Researcher: The binder covers a surface of strands and adjoining loops, with both nonpolar and charged side chains, on a DUF1934 domain-containing protein from Streptococcus.

The target sequence is: MKLQLTNHIRFGDETEIIQEIHDCEWREKGGYQYLIYQNTDKEKVVIKYNETELTMSRFSNPQSIMKFFAGKKVLIALPTPMGVQQFLTDTSHYHLDCSCQKLDLHYHLLQAQTEMLFASYHLELSWD

The starting minibinder is: MNERLLRILVREIAEEFGMSEEVEEELFELARRRDLRRIKALLEEHSGGDEEKVDFYFIAVLLPLYIPPSMGYSSNPSSWSEFRKQ

Structure prediction before any mutation:
């Protein structure tokens, strides 16, 4: 099975498109679906999702977790070399199409304390 | 590392901080090398003492370096582990 991730990233007036393609495994457990792959650094990545939320977990050391909830701001804490940094993901669009095996989300990444915008993202997942 | 995203961000930072082209290029090279201590020092030197501005843009530089576009952190975990030990 192949997973394609396409992300449209906007900084200010500029947009960059990043595309990744990985061999992946699909599982279902406890009302969630999972896409499991290995990135180019051989780290396990788990995408856990349903109709309203998505969690991306990268099994690096330390582990990194990004979480999204449809129509909501979610506080996340990401370890960095300078310590744990807090962000908000603000998800304005979330659409899962199980029959087409696609998931689209649009989110802003905000500074947690001020809600100032770092960047805007349109993430598209497709697996087959 | 996506160098186009980094170049775009560094240009935006240079405009915000009033950096010359020479300082902008220094910032880009420091970011490519992930010399975080010197990146922060350079931002502080050009901030006019605005600590919140330094904090915001220092975190912004971390994005293209450590939070890949499709997911969490950098694709280079060995660099990350070594840096964290310091």
């Amino acid at each position: 099975m192949k997973l394609q991730l396409t992300n449209h990233i906007r900084f200010g007036d500029e947009t960059e498109i990043i595309q990744e393609i990985h061999d992946c495994e699909w599982r279902e457990k406890g009302g969630y679906q999972y896409l499991i792959y290995q990135n180019t650094d051989k780290e396990k990545v788990v995408i856990k999702y349903n109709e309203t939320e998505l969690t991306m977990s990268r099994f690096s050391n330390p582990q990194s977790i990004m979480k999204f909830f449809a129509g909501k701001k979610v506080l996340i804490a990401l370890p960095t070399p300078m310590g744990v940094q807090q962000f908000l993901t603000d998800t304005s669009h979330y659409h899962l199409d199980c029959s087409c095996q696609k998931l689209d989300l649009h989110y802003h990444l905000l500074q947690a304390q001020t809600e100032m915008l770092f960047a805007s993202y349109h993430l598209e997942l497709s697996w087959d | 590392m996506n160098e186009r995203l980094l170049r775009i961000l560094v240009r935006e930072i240079a405009e915000e901080f009033g950096m010359s082209e020479e300082v902008e290029e220094e910032l880009f090279e420091l970011a490519r090398r992930r010399d975080l201590r010197r990146i922060k020092a350079l931002l502080e030197e050009h901030s006019g003492g605005d600590e919140e501005k330094v904090d915001f843009y220092f975190i912004a530089v971390l994005l293209p370096l450590y939070i890949p576009p499709s997911m969490g952190y950098s694709s280079n975990p060995s660099s990350w582990s070594e840096f964290r030990k310091q």

Modeller: All the structures and binding effects we discuss are computed, not measured.

Researcher: Tighter or looser predicted binding after S47A/A60L?

Modeller: Tighter, so this becomes the working design. In binder helix 4, A60 touches only target F118, while the longer leucine also reaches F11. Bridging two aromatic rings probably helps, although S47A, in helix 3 and without lasting target contact, comes along too.

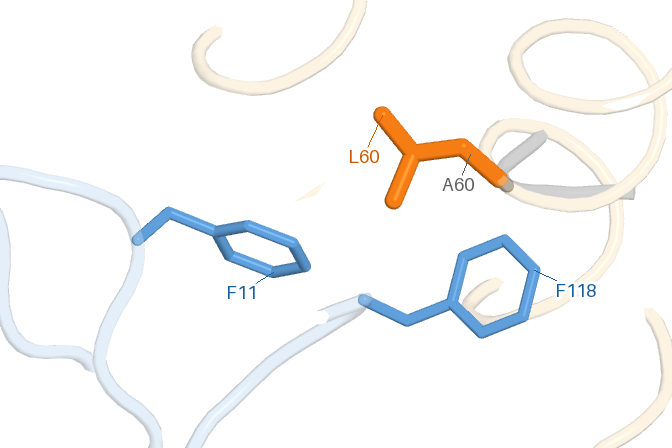
A60L beside target F11 and F118, with the old side chain gray, the new one orange and target residues blue. The close-ups each come from a single predicted structure, whose polar contacts are dashed; the text goes by what most predictions agree on, which may be fewer bonds.

Researcher: Up, down or flat: modelled binding after L36F/S70A?

Modeller: Down, and both edits are dropped. In helix 3, phenylalanine keeps target P81 but loses M82, perhaps fitting less well than leucine. In the binder's long loop, position 70 trades target M56 for L123, and binder P68 leaves target R58.

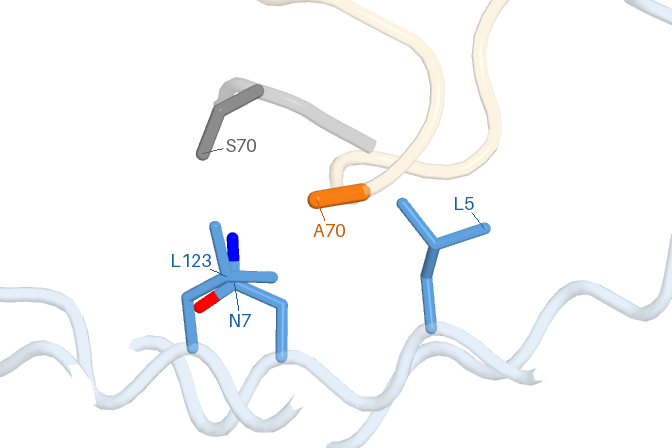
S70A with target L5, N7 and L123, the old binder overlaid on the new pose.

Researcher: Is predicted binding enhanced by L62F/P68D?

Modeller: No, diminished, so we keep neither. The new ring in helix 4 reaches target P81, but loop residue 68 gives up target R58 and only grazes N7. The pose shifts and binder L36 loses target M82. Removing proline may loosen the loop.

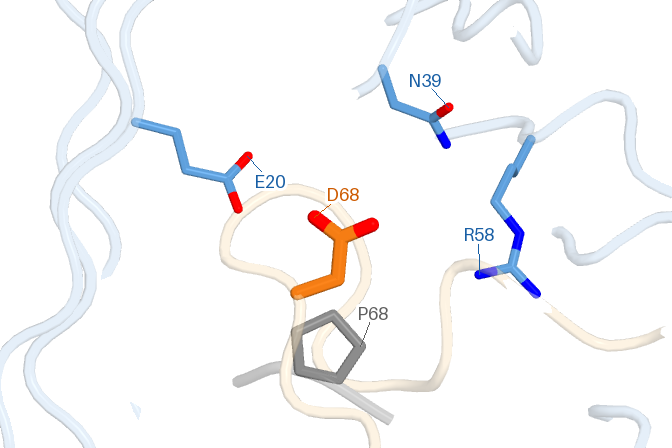
P68D with target E20, N39 and R58, the old binder overlaid on the new pose.

Researcher: Is the model tighter or looser with L5V/L36V?

Modeller: Looser; the working design stays. V5 in helix 1 still meets target F11 and E16, but V36 loses target P81 and hardly reaches M82. Binder L60 and P68 also lose target F11 and R58, respectively. Valine may simply be too short.

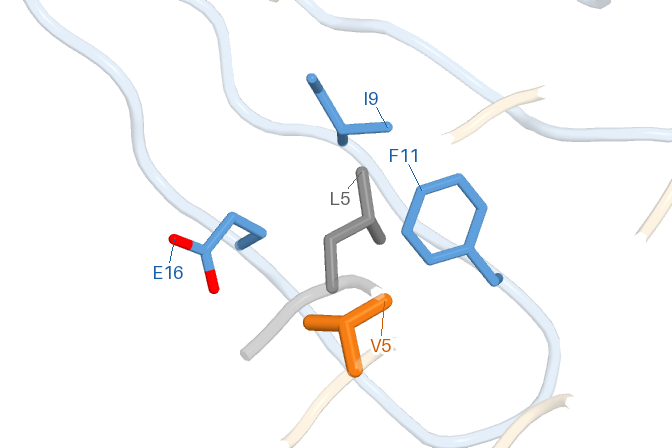
L5V with target I9, F11 and E16.

Researcher: Does predicted binding go up, down or stay flat with F56H/S75T?

Modeller: Down, so the pair is discarded. F56 in helix 4 lies against target Q111, M116, L117 and F118. The smaller, more polar histidine keeps only M116 and F118, a plausible cost. T75 in the loop merely brushes the target, and the pose shifts.

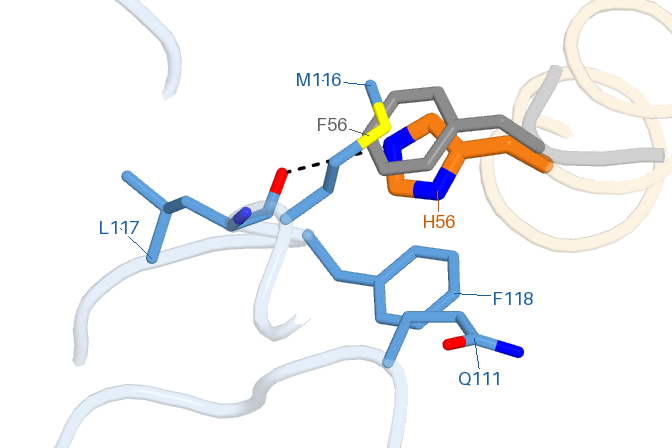
F56H with target Q111, M116, L117 and F118.

Researcher: Does L62F/S75D enhance modelled binding?

Modeller: No, it is essentially unaltered, and we keep the working design. F62 meets target P81 and M82, while D75 makes no lasting contact. The pose shifts, trading contacts: binder I59 gains target M82 as binder L36 loses it. This hints that P68D was the costlier partner earlier.

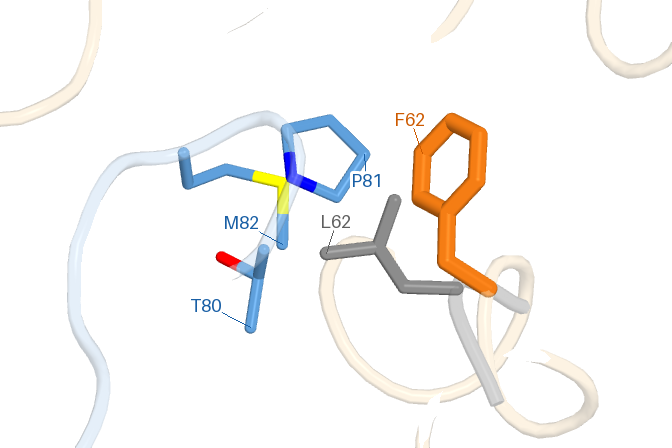
L62F with target T80, P81 and M82.

Researcher: Tighter or looser in the predictions after N2K/L60S?

Modeller: Much looser, and neither is kept. No reliable pose emerges, so the new contacts are unknown. Binder N2, near the chain's start, hydrogen-bonds to target E16, and L60 spans target F11 and F118. A small polar serine would suit those rings poorly, but either edit could be responsible.

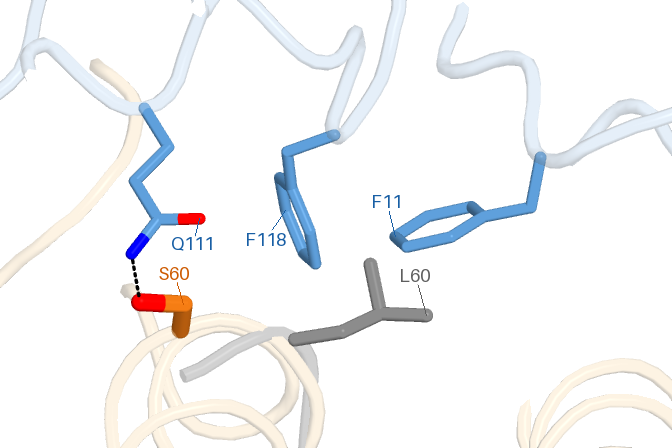
L60S with target F11, Q111 and F118.

Researcher: Up, down or flat for computed binding after L9A/M71P?

Modeller: Far up, giving a new working design. In the loop, M71 only skims target N7, whereas proline settles against target M56, M66 and L123. A9 in helix 1 retains target F11. As the pose shifts, binder I8 gains F11, P69 gains target I18, and S70 hydrogen-bonds to N7. Proline may brace the loop while the smaller alanine lets the helix reseat.

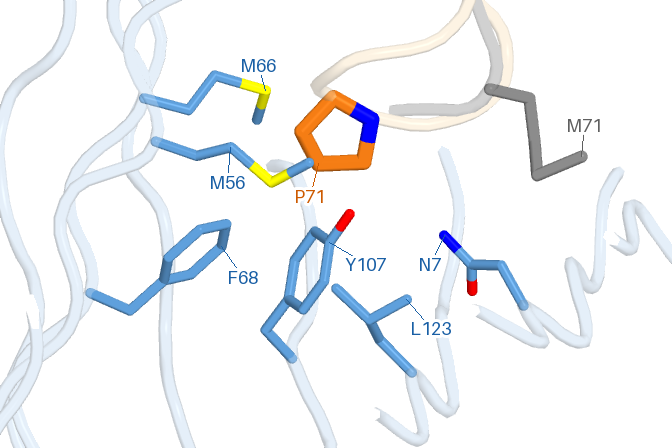
M71P with target N7, M56, M66 and L123, the old binder overlaid on the new pose.

Researcher: Is binding expected to be enhanced by L60I/Y66F?

Modeller: No, greatly diminished, so both go. The model finds no dependable pose. In helix 4, isoleucine branches closer to the backbone and might fit target F11 and F118 badly, while Y66, against target P81, loses its hydroxyl. The contacts cannot settle which matters.

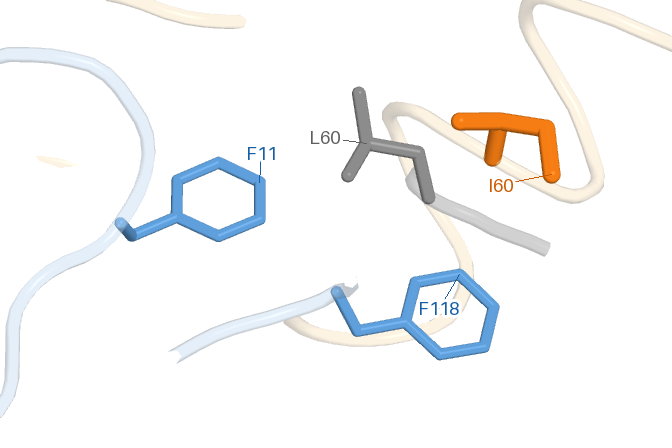
L60I with target F11 and F118.

Researcher: Tighter or looser modelled binding with N2V/S70T?

Modeller: Neither, really, so nothing is carried forward. Binder position 2 gives up a marginal contact with target E16. Threonine loses target I18 but keeps a hydroxyl and the hydrogen bond to target N7, which may explain the tolerance.

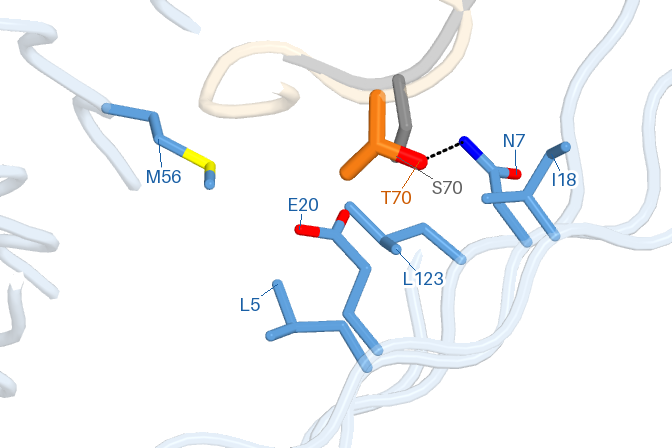
S70T with target N7, I18 and E20.

Researcher: And S70E/S79D: predicted binding up, down or flat?

Modeller: Down; the working design stands. Glutamate loses the bond to target N7 and sits near target E20, where like charges probably repel. The pose shifts, and binder G72 loses its backbone bond to target N39. Position 79, in helix 5, stays clear of the target.

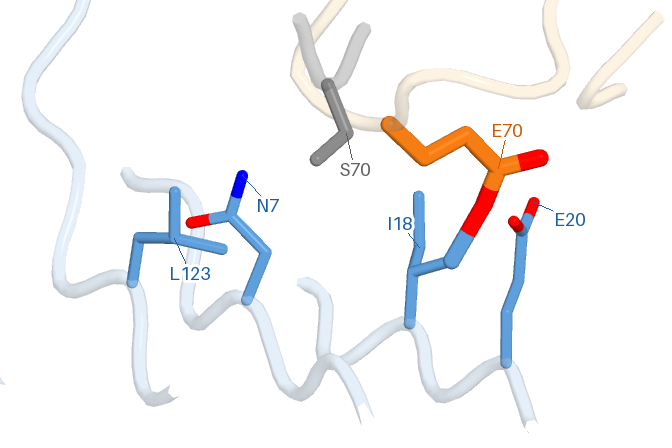
S70E with target N7, I18 and E20.

Researcher: Does Y73Q/S79W enhance predicted binding?

Modeller: Yes, and it becomes the working design. Q73 in the loop keeps tyrosine's contacts with target I18 and E20 and adds a backbone hydrogen bond with target R58. Where serine had no partner, W79 lays its broad ring against target P79, T80 and P81. Prolines suit aromatic faces, but either edit could drive the gain.

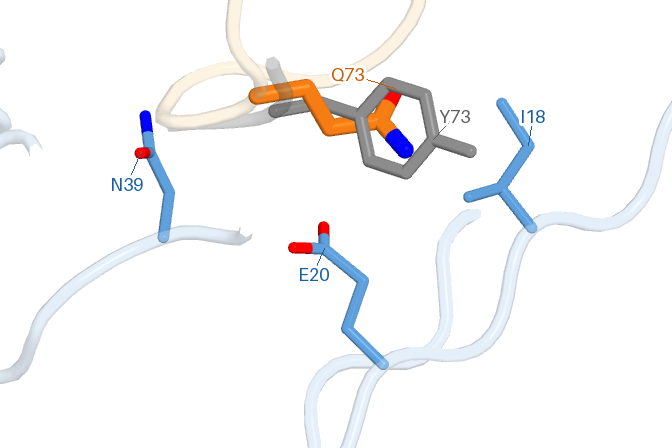
Y73Q with target I18, E20 and N39.

Researcher: Is computed binding tighter or looser after P71I/Q73N?

Modeller: Looser, so we leave them out. I71 adds target F68 and L123 to M56 and M66. N73 hydrogen-bonds to target E20 and T40 but loses I18 and R58, and binder S70 loses its bond to target N7. The loop's shape may matter more than extra contact.

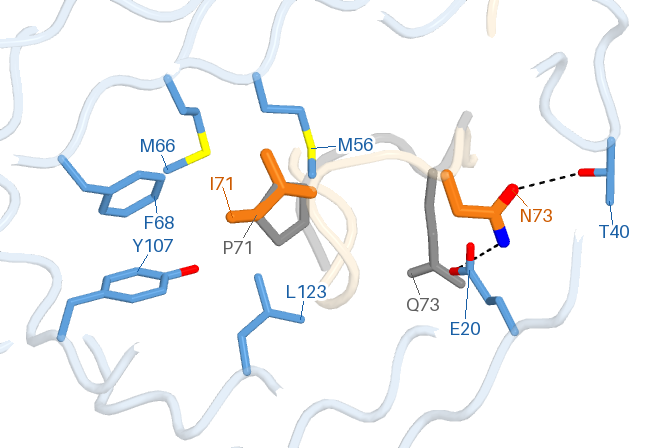
P71I/Q73N with target E20, T40, M56, M66, F68 and L123.

Researcher: Up, down or flat in the model for F56Y/Q73H?

Modeller: Far down, and both are rejected. Tyrosine hydrogen-bonds to the backbone of target L117 but no longer nestles against that residue or Q111. H73 keeps target I18 and E20 but loses the R58 bond. As with histidine at 56, a more polar ring appears to fit less fully.

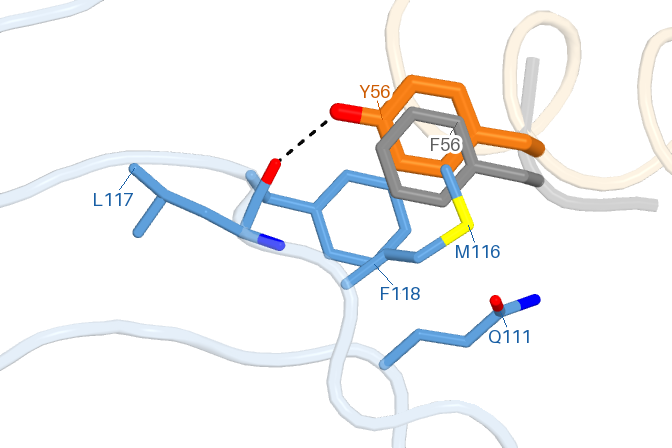
F56Y with target Q111, M116, L117 and F118.

Researcher: Is modelled binding enhanced by S74W/S75Y?

Modeller: No, sharply diminished, so the serines stay. S74 hydrogen-bonds to target D41, while tryptophan finds no stable partner. Y75 makes a backbone bond with target R58, but binder P69, S70 and G72 lose target I18, N7 and N39, respectively. Two bulky rings probably distort the loop.

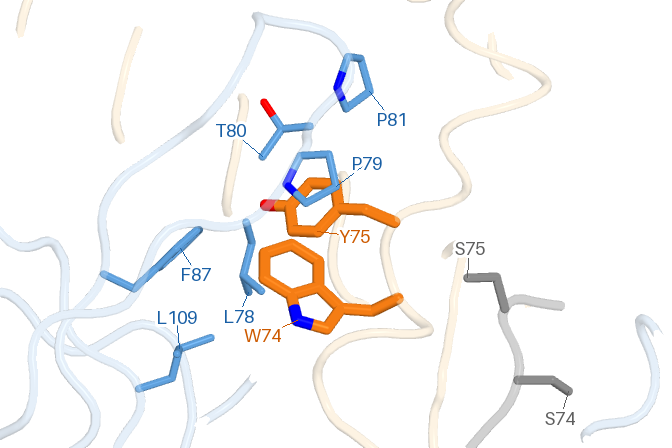
S74W/S75Y with target L78, P79, T80, P81, F87 and L109, the old binder overlaid on the new pose.

Researcher: Tighter or looser predicted binding with L62Q/S75N?

Modeller: Neither, so the working design is unchanged. Binder position 62 goes from no regular contact to grazing target T80, and N75, like serine, just brushes target R58. Both seem peripheral enough to accept these polar side chains.

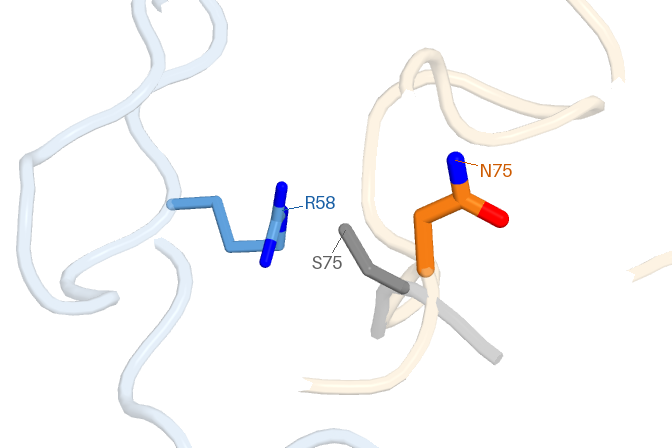
S75N with target R58.

Researcher: Does computed binding go up, down or stay flat with G72A/S74T?

Modeller: Far down, and we keep neither. The backbone bond at binder 72 moves from target N39 to Y37, and T74 abandons target D41 for E20, N39 and T40. Binder S70 and Q73 lose their bonds too. Glycine can adopt backbone angles that alanine resists, which might explain the rearrangement.

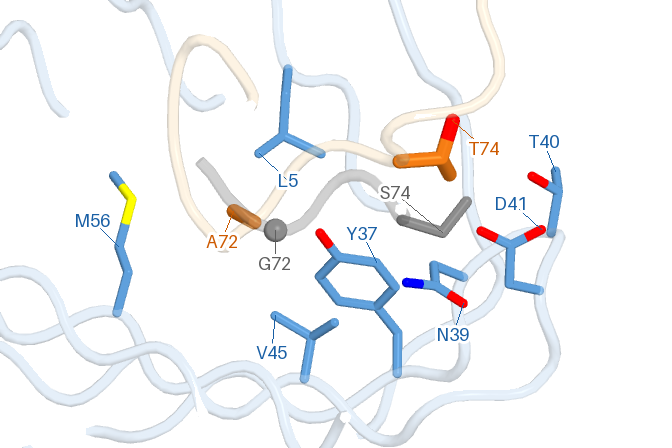
G72A/S74T with target Y37, N39, T40 and D41.

Researcher: Is predicted binding enhanced by I8R/I59V?

Modeller: No, greatly diminished; both are dropped. R8 in helix 1 keeps target F11 but loses E14, despite their opposite charges. In helix 4, the shorter V59 loses target F87 and F118, probably leaving a gap in the nonpolar contact.

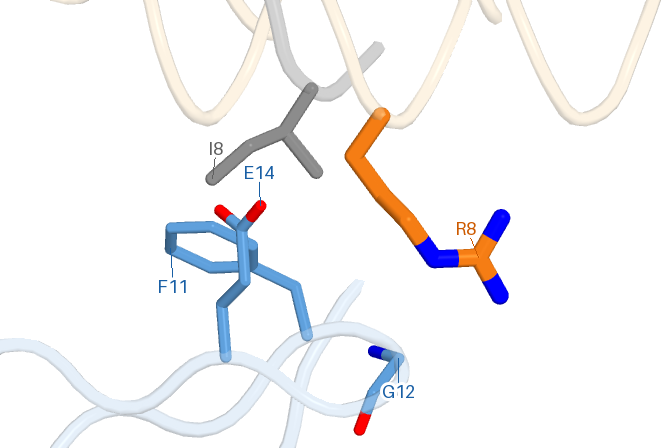
I8R with target F11, G12 and E14.

Researcher: Which design is best overall?

Modeller: The one carrying L9A/S47A/A60L/M71P/Y73Q/S79W, predicted to bind far better than the start, with a confidently modelled interface.

Its sequence is: MNERLLRIAVREIAEEFGMSEEVEEELFELARRRDLRRIKALLEEHAGGDEEKVDFYFILVLLPLYIPPSPGQSSNPSWWSEFRKQ

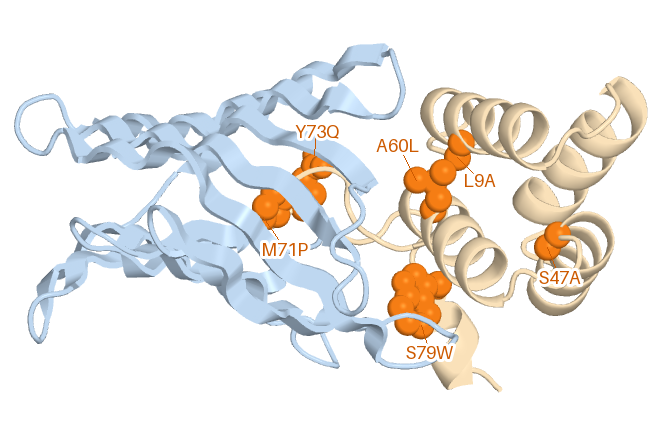
The final complex, with the target pale blue, the binder pale orange and side chains that differ from the start as orange spheres.

Researcher: What does this target want from a binder?

Modeller: Edits come in pairs, so individual preferences are inferences. The predictions favor nonpolar side chains over target F11, F87 and F118, supplied by binder F56, I59, L60 and L63, with L5, I8 and a small A9 around F11. Binder R4 forms salt bridges with target E14 and E16. The target's P79 to M82 stretch takes aromatic and nonpolar partners: binder L36, F58, Y66 and W79.

In the binder loop, they favor proline at 71 against target M56 and M66, a small hydroxyl side chain at 70 for target N7, and G72, Q73 and S74 bonding to target N39, R58 and D41. Binder positions 62 and 75 look more forgiving. They argue against polar rings at binder 56, shorter side chains at 36 or 59, serine or isoleucine at 60, negative charge beside target E20, and added bulk at binder 72 or 74.